The target was 3-ketoacyl-ACP reductase from Actinomycetes.

Target sequence: MTAPQTPASVTVITGGAGTLGTAMAERMSEESDIVVLLDRDEAAVGAVAAELADRTGRSVVGWRADVSDEGDIQASVDRIAGTYGRLDRLVNNAAINRRGSLADQDPLTWDEAMAVNLRGPMLLCRAALSLWHRTGWGRVVNIASRTWLGGGPTSYVTSKAGVVGLTRTLAVELGPFGVTVNAVAPSMIATGFTTAGRDEAQFRELTERHLRLTPMGRLATPADVAEAVAFLASDKAGFITGEVLHVCGGAQLAATP

Starting minibinder sequence: GLSPYERMLKLEKEQREERLRNIAKSEARRLAKAAGPEDKEKIRKMFGRAMENVRKQPAFQEY

Backbone model:
């Protein structure tokens, strides 16, 4: 028996064990022959992939990779190449947010944020180059952040602003190969706290502030982000490259100097 | 009626509970097919980690 039919579309999502990564994996599986989830948490990404495959009947696999580790990145892409022969869509979603003001910014946590949020996407795109050269088609969607416009934790905001720069420069370089490179910049995404008493008041106040800034009167959901990513990763977005799509319900317009 | 905050909280609670149910269903299916105790322990550890992550969802940050 020959190996299973070579898939016609392979999607890779980093940070696949997380809330956004899971939502994107489900949505992208509807239009992919294979979805490969990467996460440094091997047990969690394995369970997420298994649950999605069991519930949807779609082909989803989860592999361990730390995107801050160049060796892990190369091994992951080599495995994709050896197993599936192509990499069509890359969603760079893995990120960390190390809080802190400038006065308290630890250089080691700064370096960590850069390694995961910015260098990781660059290394993954670099590792995928030969595969895209062969197919002449690719889609990169980088998960940025609305904070690149408005501020926040020093290392997080800087790294996410860097992702916008990376998006634009790779769009120029990779366009000749049929690869588009875009970013999605979400606002606050509705995720829950546990309902453990004391945190509810802080959560409520933060949420109500964001609601006042959001013309559409609600927070983004993981599904809202997943739909934007799926569009930018589709054939239909083939002439869109170097763009930053804010998925903010208008909150990006409400910032006041 | 519910405030926008209250609607959001209700939705998030329902979504979290649904994710936990889905993880538990997948775990049950895989435990039923497991070859032996060692395989069952691996399955419980893997799915236990995923449920722990869902229960301990971190506070989201302003983007």
């Amino acid at each position: 028996m020959t190996a299973p039919q070579t898939p016609a579309s392979v999607t890779v999502i980093t940070g696949g064990a997380g809330t956004l990564g899971t939502a994107m994996a489900e949505r992208m599986s509807e239009e992919s022959d294979i979805v490969v989830l990467l996460d440094r948490d091997e047990a969690a990404v394995g369970a997420v992939a298994a649950e999605l495959a069991d519930r949807t009947g779609r082909s989803v696999v989860g592999w361990r990779a730390d995107v801050s580790d160049e060796g892990d990145i190369q091994a992951s892409v080599d495995r994709i190449a050896g197993t599936y022969g192509r990499l069509d869509r890359l969603v760079n979603n893995a990120a960390i947010n190390r809080r802190g003001s400038l006065a308290d910014q630890d250089p080691l946590t700064w370096d960590e944020a850069m390694a995961v949020n910015l260098r990781g996407p660059m290394l993954l795109c670099r590792a995928a180059l030969s595969l895209w050269h062969r197919t002449g088609w690719g889609r990169v969607v980088n998960i940025a952040s609305r904070t690149w416009l408005g501020g926040g934790p020093t290392s997080y905001v800087t790294s996410k602003a860097g992702v916008v720069g990376l998006t634009r420069t790779l769009a120029v370089e990779l366009g000749p190969f049929g690869v588009t490179v875009n970013a999605v910049a979400p606002s606050m995404i509705a995720t829950g706290f546990t309902t453990a008493g004391r945190d509810e008041a802080q959560f409520r106040e933060l949420t109500e502030r964001h609601l006042r800034l959001t013309p559409m009167g609600r927070l983004a959901t993981p599904a809202d982000v997943a739909e934007a990513v799926a569009f930018l990763a589709s054939d239909k977005a083939g002439f869109i490259t170097g763009e930053v799509l804010h998925v903010c319900g208008g909150a990006q317009l409400a910032a006041t100097p | 009626g519910l405030s926008p905050y209250e609607r959001m909280l209700k939705l998030e609670k329902e979504q979290r509970e649904e994710r936990l149910r889905n993880i538990a269903k997948s775990e049950a299916r895989r435990l039923a097919k497991a070859a032996g105790p060692e395989d069952k322990e691996k399955i419980r550890k893997m799915f236990g980690r995923a449920m722990e992550n869902v229960r301990k969802q971190p506070a989201f940050q302003e983007y």

Nothing here was measured in an experiment; the structures and the effects on binding are all computational predictions.

## Variant 1: S3A+E62R

Introduced into the starting design, S3A+E62R produced no net change in predicted binding. Binder Ser3, in the N-terminal loop, had only grazed target Arg204, and alanine found no steady partner. In the C-terminal loop, Arg62 traded faint contacts with target Met188 and His210 for equally faint ones around Thr19 and Ile189. Neither position was firmly engaged, which may be why even a charge reversal was tolerated. The starting design remained the current lead.

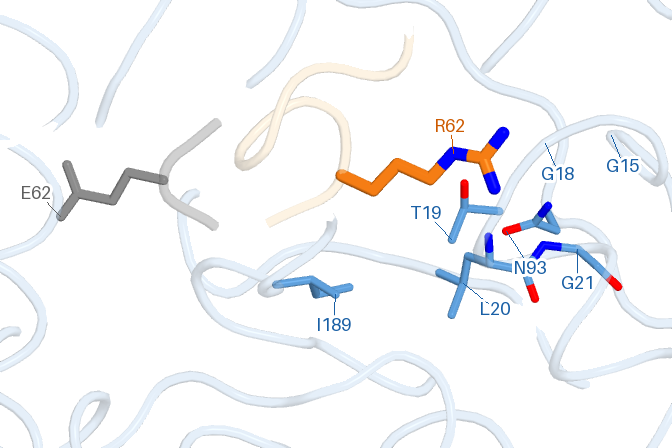
E62R near target Thr19, Leu20 and Ile189, with the old binder overlaid on the new pose, the old side chain gray, the new one orange and target residues blue. These views use one predicted model apiece and draw its polar contacts as dashes; the discussion ignores those that don't recur across predictions.

## Variant 2: R29E+A50I

The next variant carried R29E+A50I, which diminished predicted binding. On binder helix 2, Ile50 packed against target Ala47 and Val48, where alanine had hardly reached. On helix 1, however, Glu29 replaced a positive charge with a negative one beside target Asp54. Repulsion plausibly outweighed the added packing, though the changes were not tested separately. Both were dropped.

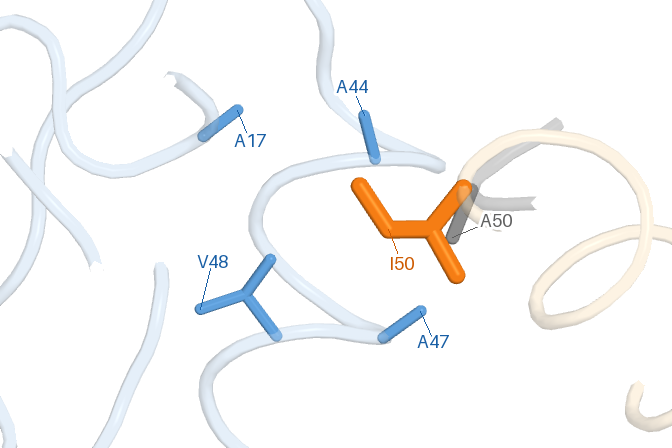
A50I beside target Ala44, Ala47 and Val48.

## Variant 3: M46E+E62Q

Carrying M46E+E62Q, the binder formed an interaction predicted to be far weaker than that of the current lead. Met46 on binder helix 2 had covered target Ala43, Gly46 and Ala47, while binder Glu62 had made only glancing contacts. The variant could not be placed reliably on the target, so its new contacts were unknown. A carboxylate would suit that nonpolar patch poorly, making M46E the likelier cause, and neither change was kept.

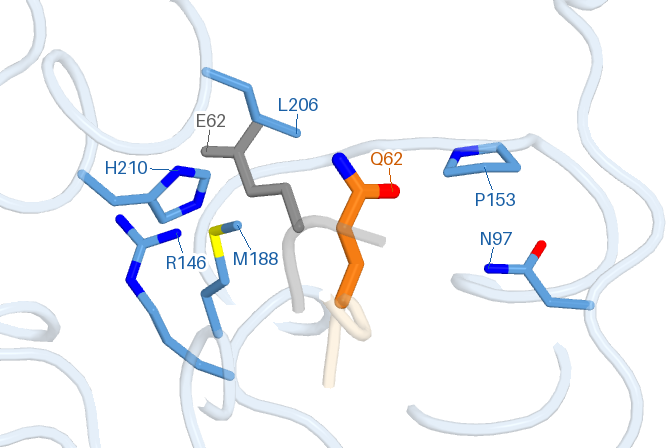
E62Q with target Arg146, Met188 and His210.

## Variant 4: R16Q+F60A

Under R16Q+F60A, predicted binding was better. On binder helix 1, Arg16 had only brushed target Phe193, whereas Gln16 packed against it and hydrogen-bonded to its backbone. In the C-terminal loop, Ala60 still touched target Met188 and Phe203 but gave up Ala190 and Leu219.

Nearby, binder Gln57 and Pro58 gained backbone-to-backbone hydrogen bonds with target Thr194 and Gly192, respectively, and binder Glu62 bonded to target His210. Removing the bulky ring may have let the loop settle closer, although Gln16 could equally have contributed. This variant became the current lead.

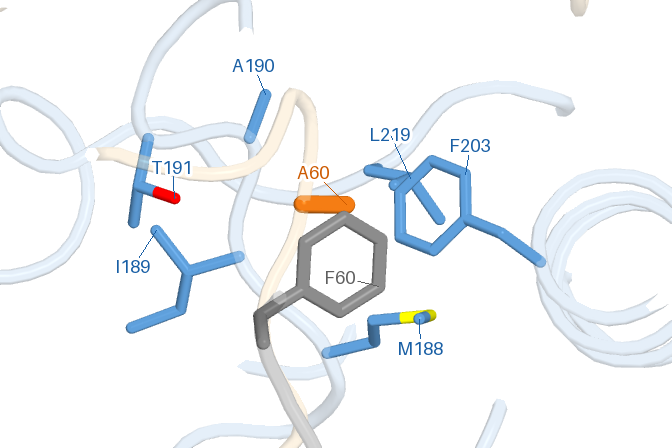
F60A among target Met188, Ala190, Phe203 and Leu219, with the old binder overlaid on the new pose.

## Variant 5: R55I+Q61H

Introduced into the current lead, R55I+Q61H produced a loss in predicted binding. Position 55 on binder helix 2 was marginal to the interface with either side chain. In the loop, His61 kept the backbone bond to target Ile189 but lost glutamine's packing and hydrogen bond with target Thr191. The backbone bond from binder Gln57 to target Thr194 also disappeared. A new salt bridge from binder Glu62 to target Arg146 and extra packing on target Phe203 apparently did not compensate, and the pair was discarded.

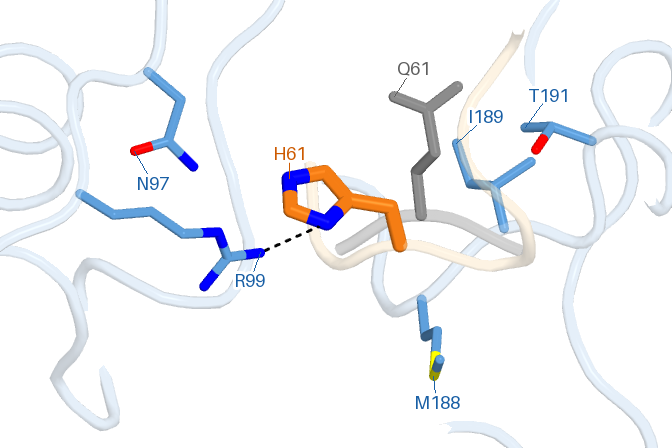
Q61H near target Arg99, Ile189 and Thr191.

## Variant 6: N22L

Here N22L was examined alone, and it diminished modelled binding. Asparagine and leucine at this helix 1 position both lay against target Glu51 and Arg55, so the contacts did not directly explain the loss. One possibility is that a hydrocarbon side chain was a poorer neighbor for those charged groups than a polar amide. The binder kept Asn22.

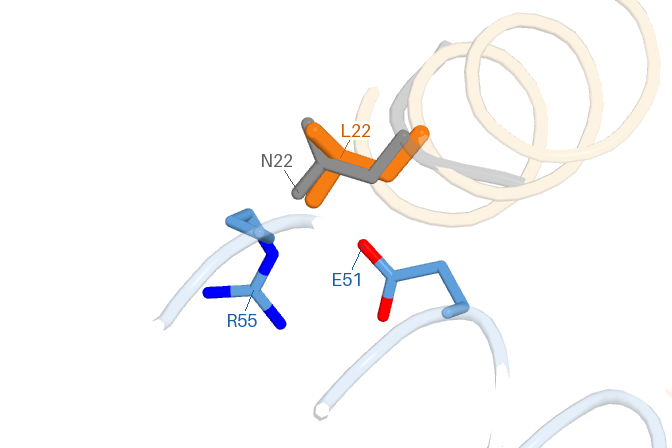
N22L beside target Glu51 and Arg55.

## Variant 7: Q57E

With Q57E, the binder's predicted interaction was stronger than that of the current lead. Just past helix 2, Glu57 retained glutamine's hydrogen bond to target Thr19 and backbone pairing with Thr194. It added packing against target Thr19, Thr191 and Gly192, plus further backbone bonds to Phe193 and Thr194. The two side chains are almost the same size and no salt bridge appeared, so the gain probably came from a better-seated loop. Q57E was carried forward.

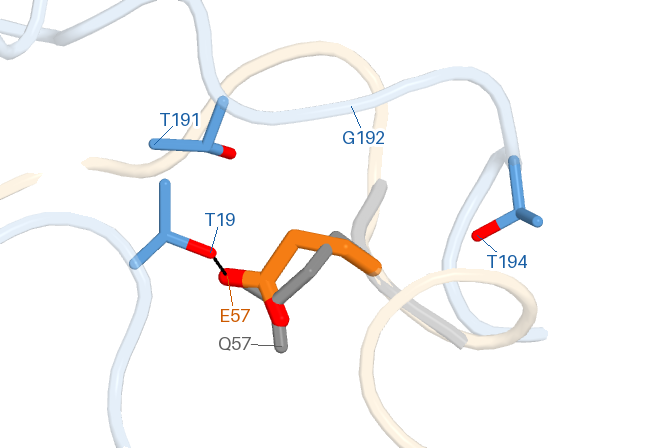
Q57E among target Thr19, Thr191, Gly192 and Thr194.

## Variant 8: F47S

Under F47S, computed binding was far worse. Phe47 on binder helix 2 had rested against target Ala47, which serine scarcely reached. Some contacts appeared elsewhere, but binder helix 1 lost its links from Glu6, Met8 and Glu12 to target Arg204, Ala190 and Gly192, respectively. Such distant losses suggested that the ring also helped position the binder's helices. Phe47 stayed.

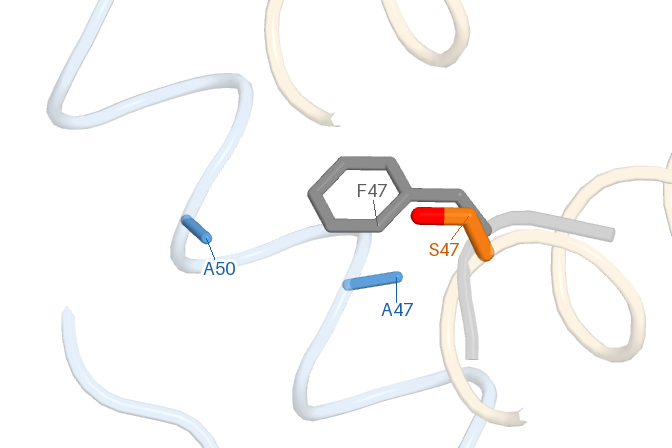
F47S beside target Ala47 and Ala50.

## Variant 9: K56N

Introduced into the current lead, K56N produced no net change in modelled binding. This residue, at the end of binder helix 2, hydrogen-bonded to target Thr194 through its backbone, and asparagine did so just as lysine had. That would explain why the side chain mattered little. The change was not adopted.

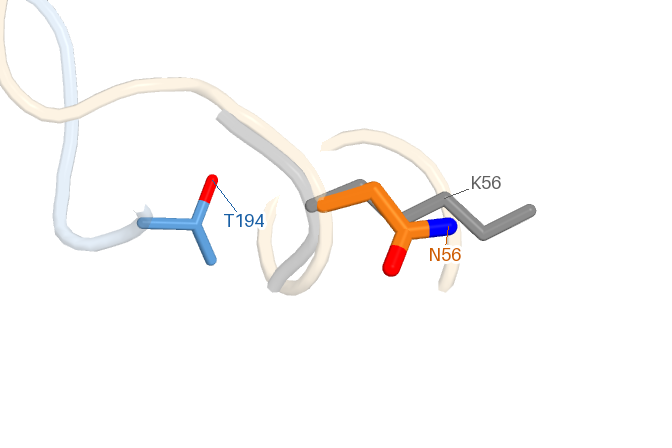
K56N beside target Thr194.

## Variant 10: R55K+A60V

Next came R55K+A60V, which diminished predicted binding. Binder Lys55, like the arginine before it, only skimmed target Thr194. Val60 kept the contact with target Met188 and added Leu219, but binder Glu57 lost its backbone bond to target Phe193, and binder Glu6 and Lys13 also lost contacts. Together with variant 4, this suggested that the loop sat best with a small residue at 60, though neither variant isolated that position. The current lead was unchanged.

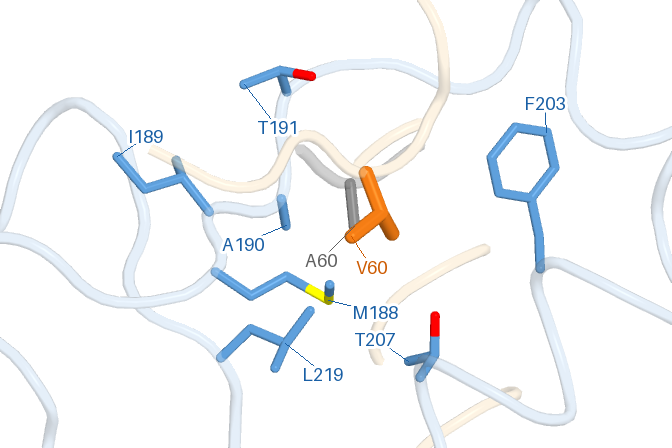
A60V among target Met188, Phe203 and Leu219.

## Variant 11: Y5D+E62V

Carrying Y5D+E62V, the binder was predicted to interact far more weakly than the current lead. Tyr5 on helix 1 had lain across target Arg204, Thr207 and Glu208, whereas Asp5 reached only Glu208, bringing like charges together. In the loop, Val62 could not make glutamate's hydrogen bond to target His210, and binder residues 56 and 57 each lost a backbone bond to target Thr194. Either change could have been costly, and both were rejected.

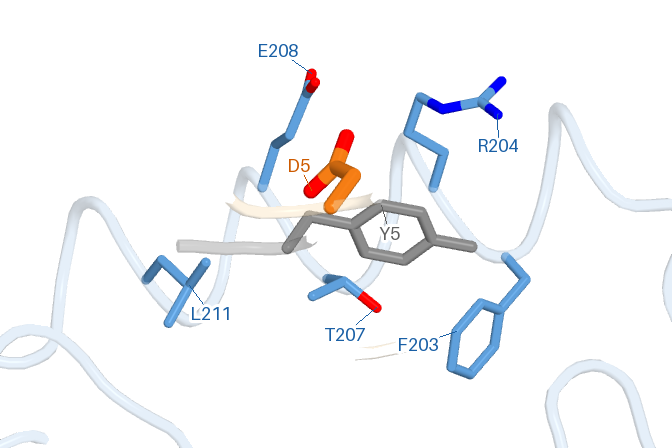
Y5D beside target Arg204, Thr207 and Glu208.

## Variant 12: P58V+A59V

Under P58V+A59V, predicted binding was worse. Binder Pro58 and Ala59 had tied the loop backbone to target Thr191, Gly192 and Thr194. Those hydrogen bonds vanished, leaving Val58 in faint contact and Val59 against target Gly192 and Phe193. Proline restrains a backbone and alanine takes little room, so adjacent branched side chains probably favored a different loop shape. Neither was retained.

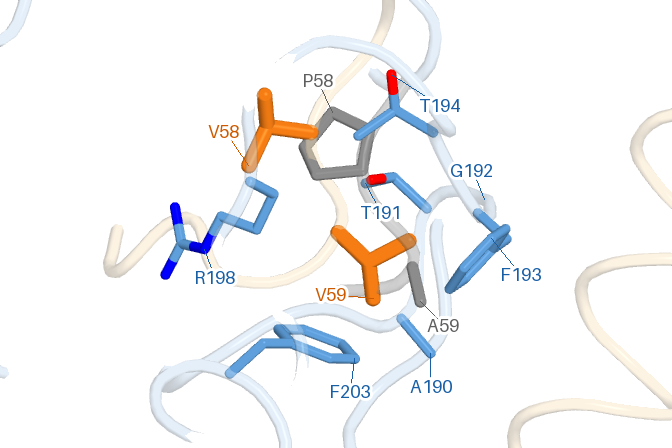
P58V+A59V along target Thr191, Gly192, Phe193 and Thr194.

## Variant 13: S26R

Introduced into the current lead, S26R produced a large loss in predicted binding. Ser26 on binder helix 1 had fitted against target Glu51 and Asp54, hydrogen-bonding to the latter. Arginine might look attractive beside those acids, but the variant gave no dependable binding pose. Lack of room for so long a side chain is a reasonable guess. Ser26 was kept.

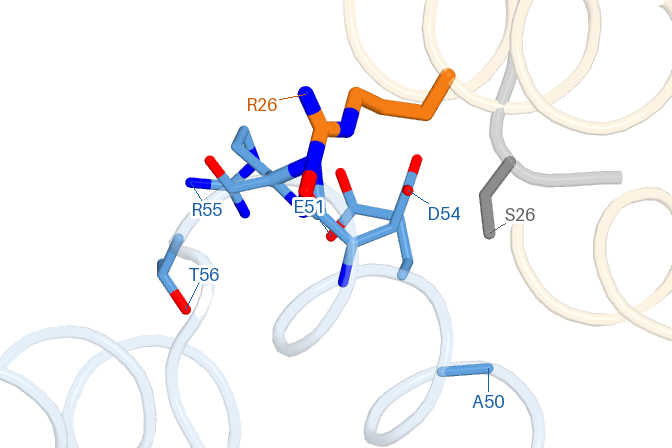
S26R with target Ala50, Glu51 and Asp54.

## Variant 14: N22R

Here N22R was examined, and computed binding was essentially unaffected. Binder Arg22 still packed against target Glu51 and Arg55. Its positive charge sat close to that of target Arg55, perhaps offset by the neighboring glutamate. Compared with leucine in variant 6, this suggested that polarity mattered more here than length. Asn22 remained in the current lead.

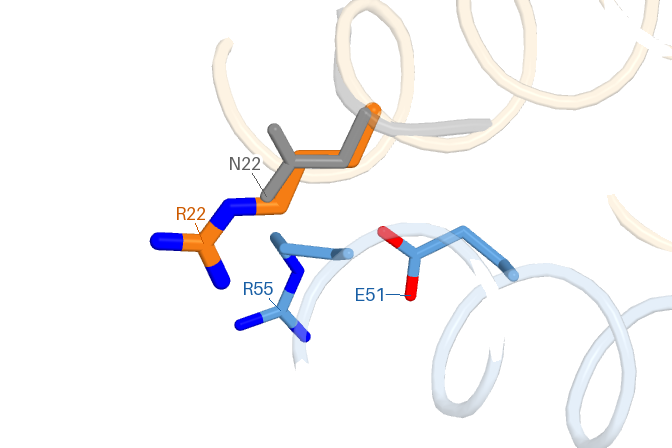
N22R beside target Glu51 and Arg55.

## Variant 15: E12S+I23L

Carrying E12S+I23L, both on helix 1, the binder formed a stronger predicted interaction than the current lead. Glu12 had packed against target Ala190 and Gly192 and bonded to the Gly192 backbone; the shorter Ser12 bonded to the backbones of both Thr191 and Gly192. Leu23 packed against target Glu51, which isoleucine had only grazed.

Elsewhere, binder Asn53 gained a hydrogen bond to target Asp41, while binder Glu6 lost its salt bridge to target Arg204. A closer fit along the helix may explain the gain, but the credit could not be divided. Both changes were carried forward.

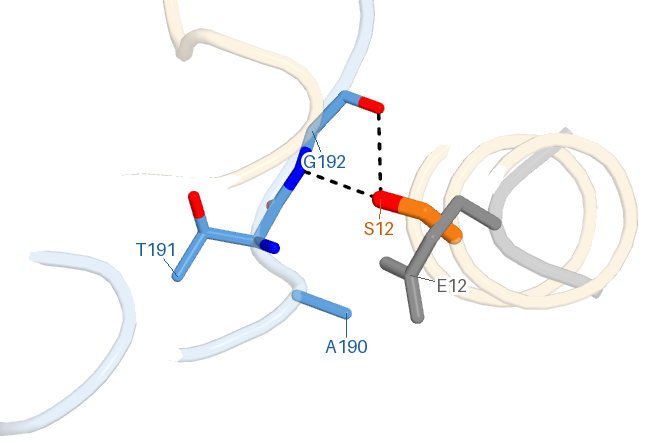
E12S beside target Ala190, Thr191 and Gly192.

## Variant 16: E6V+N22Y

Under E6V+N22Y, modelled binding was far worse. Binder Glu6 now had only a slight contact with target Arg204, and valine had no steady one. Tyr22 lay against target Glu51 and Arg55, as asparagine had. The clearer losses were remote, where binder Lys56 and Glu57 lost their backbone bonds to target Thr194. A rigid ring at 22 may have shifted the binder, but the local contacts did not account for so large a drop. The pair was discarded.

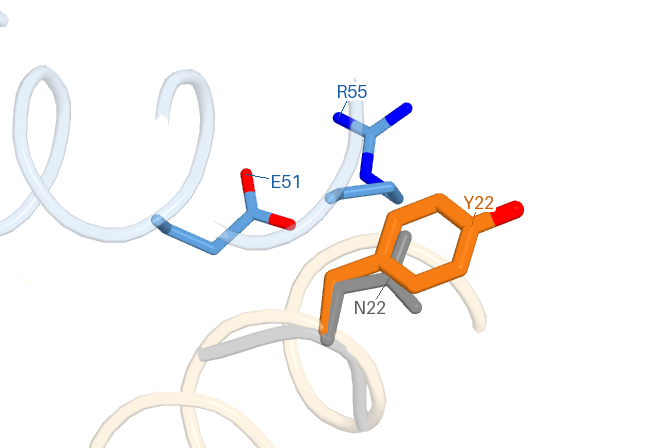
N22Y beside target Glu51 and Arg55.

## Variant 17: Q61D

Introduced into the current lead, Q61D produced no net change in predicted binding. In the binder loop, Asp61 preserved the backbone bond to target Ile189 and exchanged glutamine's contacts with target Thr191 for a salt bridge to Arg99. This looked like an even trade, whereas histidine in variant 5 had given up the same contacts without finding a new partner. Gln61 stayed.

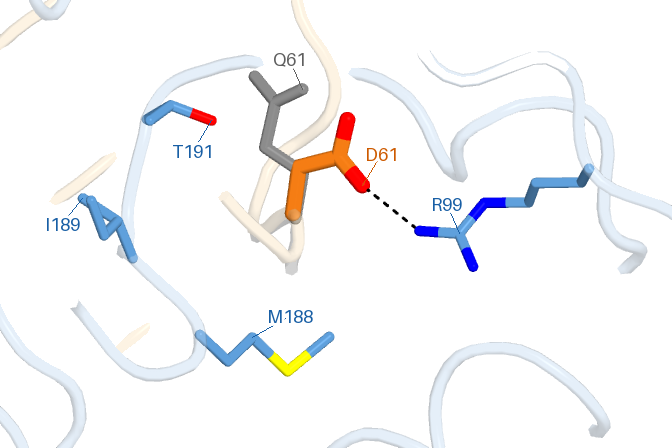
Q61D near target Arg99, Ile189 and Thr191.

## Variant 18: Q15M+V54R

Here Q15M+V54R was examined, and it enhanced predicted binding. On binder helix 1, Met15 turned glancing contacts with target Ala190 and Thr221 into packing, as suits a flexible nonpolar side chain beside methyl groups. On helix 2, Val54 had hardly touched target Phe193, while the longer Arg54 hydrogen-bonded to target Thr22 and the Ala17 backbone. Binder Arg19 also moved its hydrogen bond from target Thr19 to the Thr191 backbone. Either change or both could have supplied the gain, and both were kept.

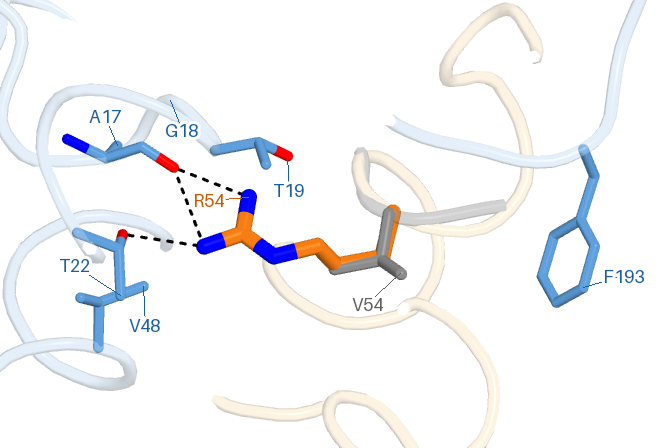
V54R near target Ala17, Thr22 and Phe193.

## The best design and what this target wants

Variant 18 was the best overall, carrying E12S+Q15M+R16Q+I23L+V54R+Q57E+F60A. It was predicted to bind far better than the starting design, with a confidently modelled interface.

Final sequence: GLSPYERMLKLSKEMQEERLRNLAKSEARRLAKAAGPEDKEKIRKMFGRAMENRRKEPAAQEY

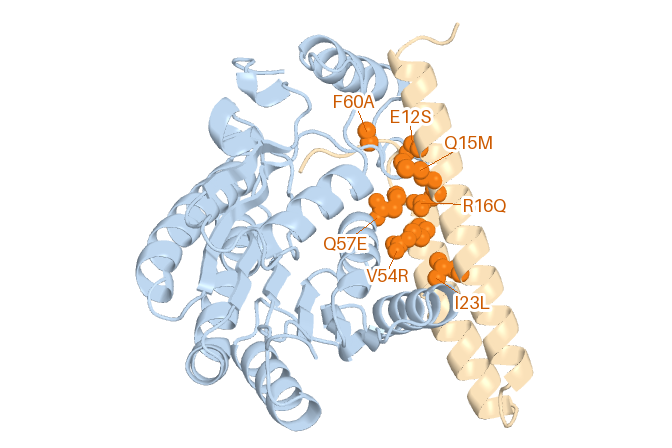
The whole final complex, with the target pale blue, the binder pale orange and side chains that differ from the start as orange spheres.

The predictions favored a binder whose C-terminal loop laid its backbone along target Ile189 to Thr194. That meant Glu57, Pro58 and small residues at 59 and 60, with glutamine or aspartate at 61. Binder helix 1 met the same stretch with a short hydrogen-bonding side chain at 12, methionines at 8 and 15, and Gln16, while the ring of Tyr5 covered the target helix from Phe203 to Glu208.

Along target Asp41 to Arg55, the predictions favored binder Met46 and Phe47 over the alanine-rich patch, a polar, nonaromatic residue at 22, Leu23 and a small Ser26. Binder Arg30 and Arg49 formed salt bridges with target Asp54 and Asp41, though neither was varied, and the long Arg54 side chain reached target Ala17 and Thr22.

Single changes argued against arginine at binder position 26, serine at 47 and leucine at 22. Paired changes argued, less conclusively, against acids at 5, 29 and 46, tyrosine at 22 and valines at 58 to 60. Extra packing at one residue was not favored when it came with the loss of the loop's backbone hydrogen bonds.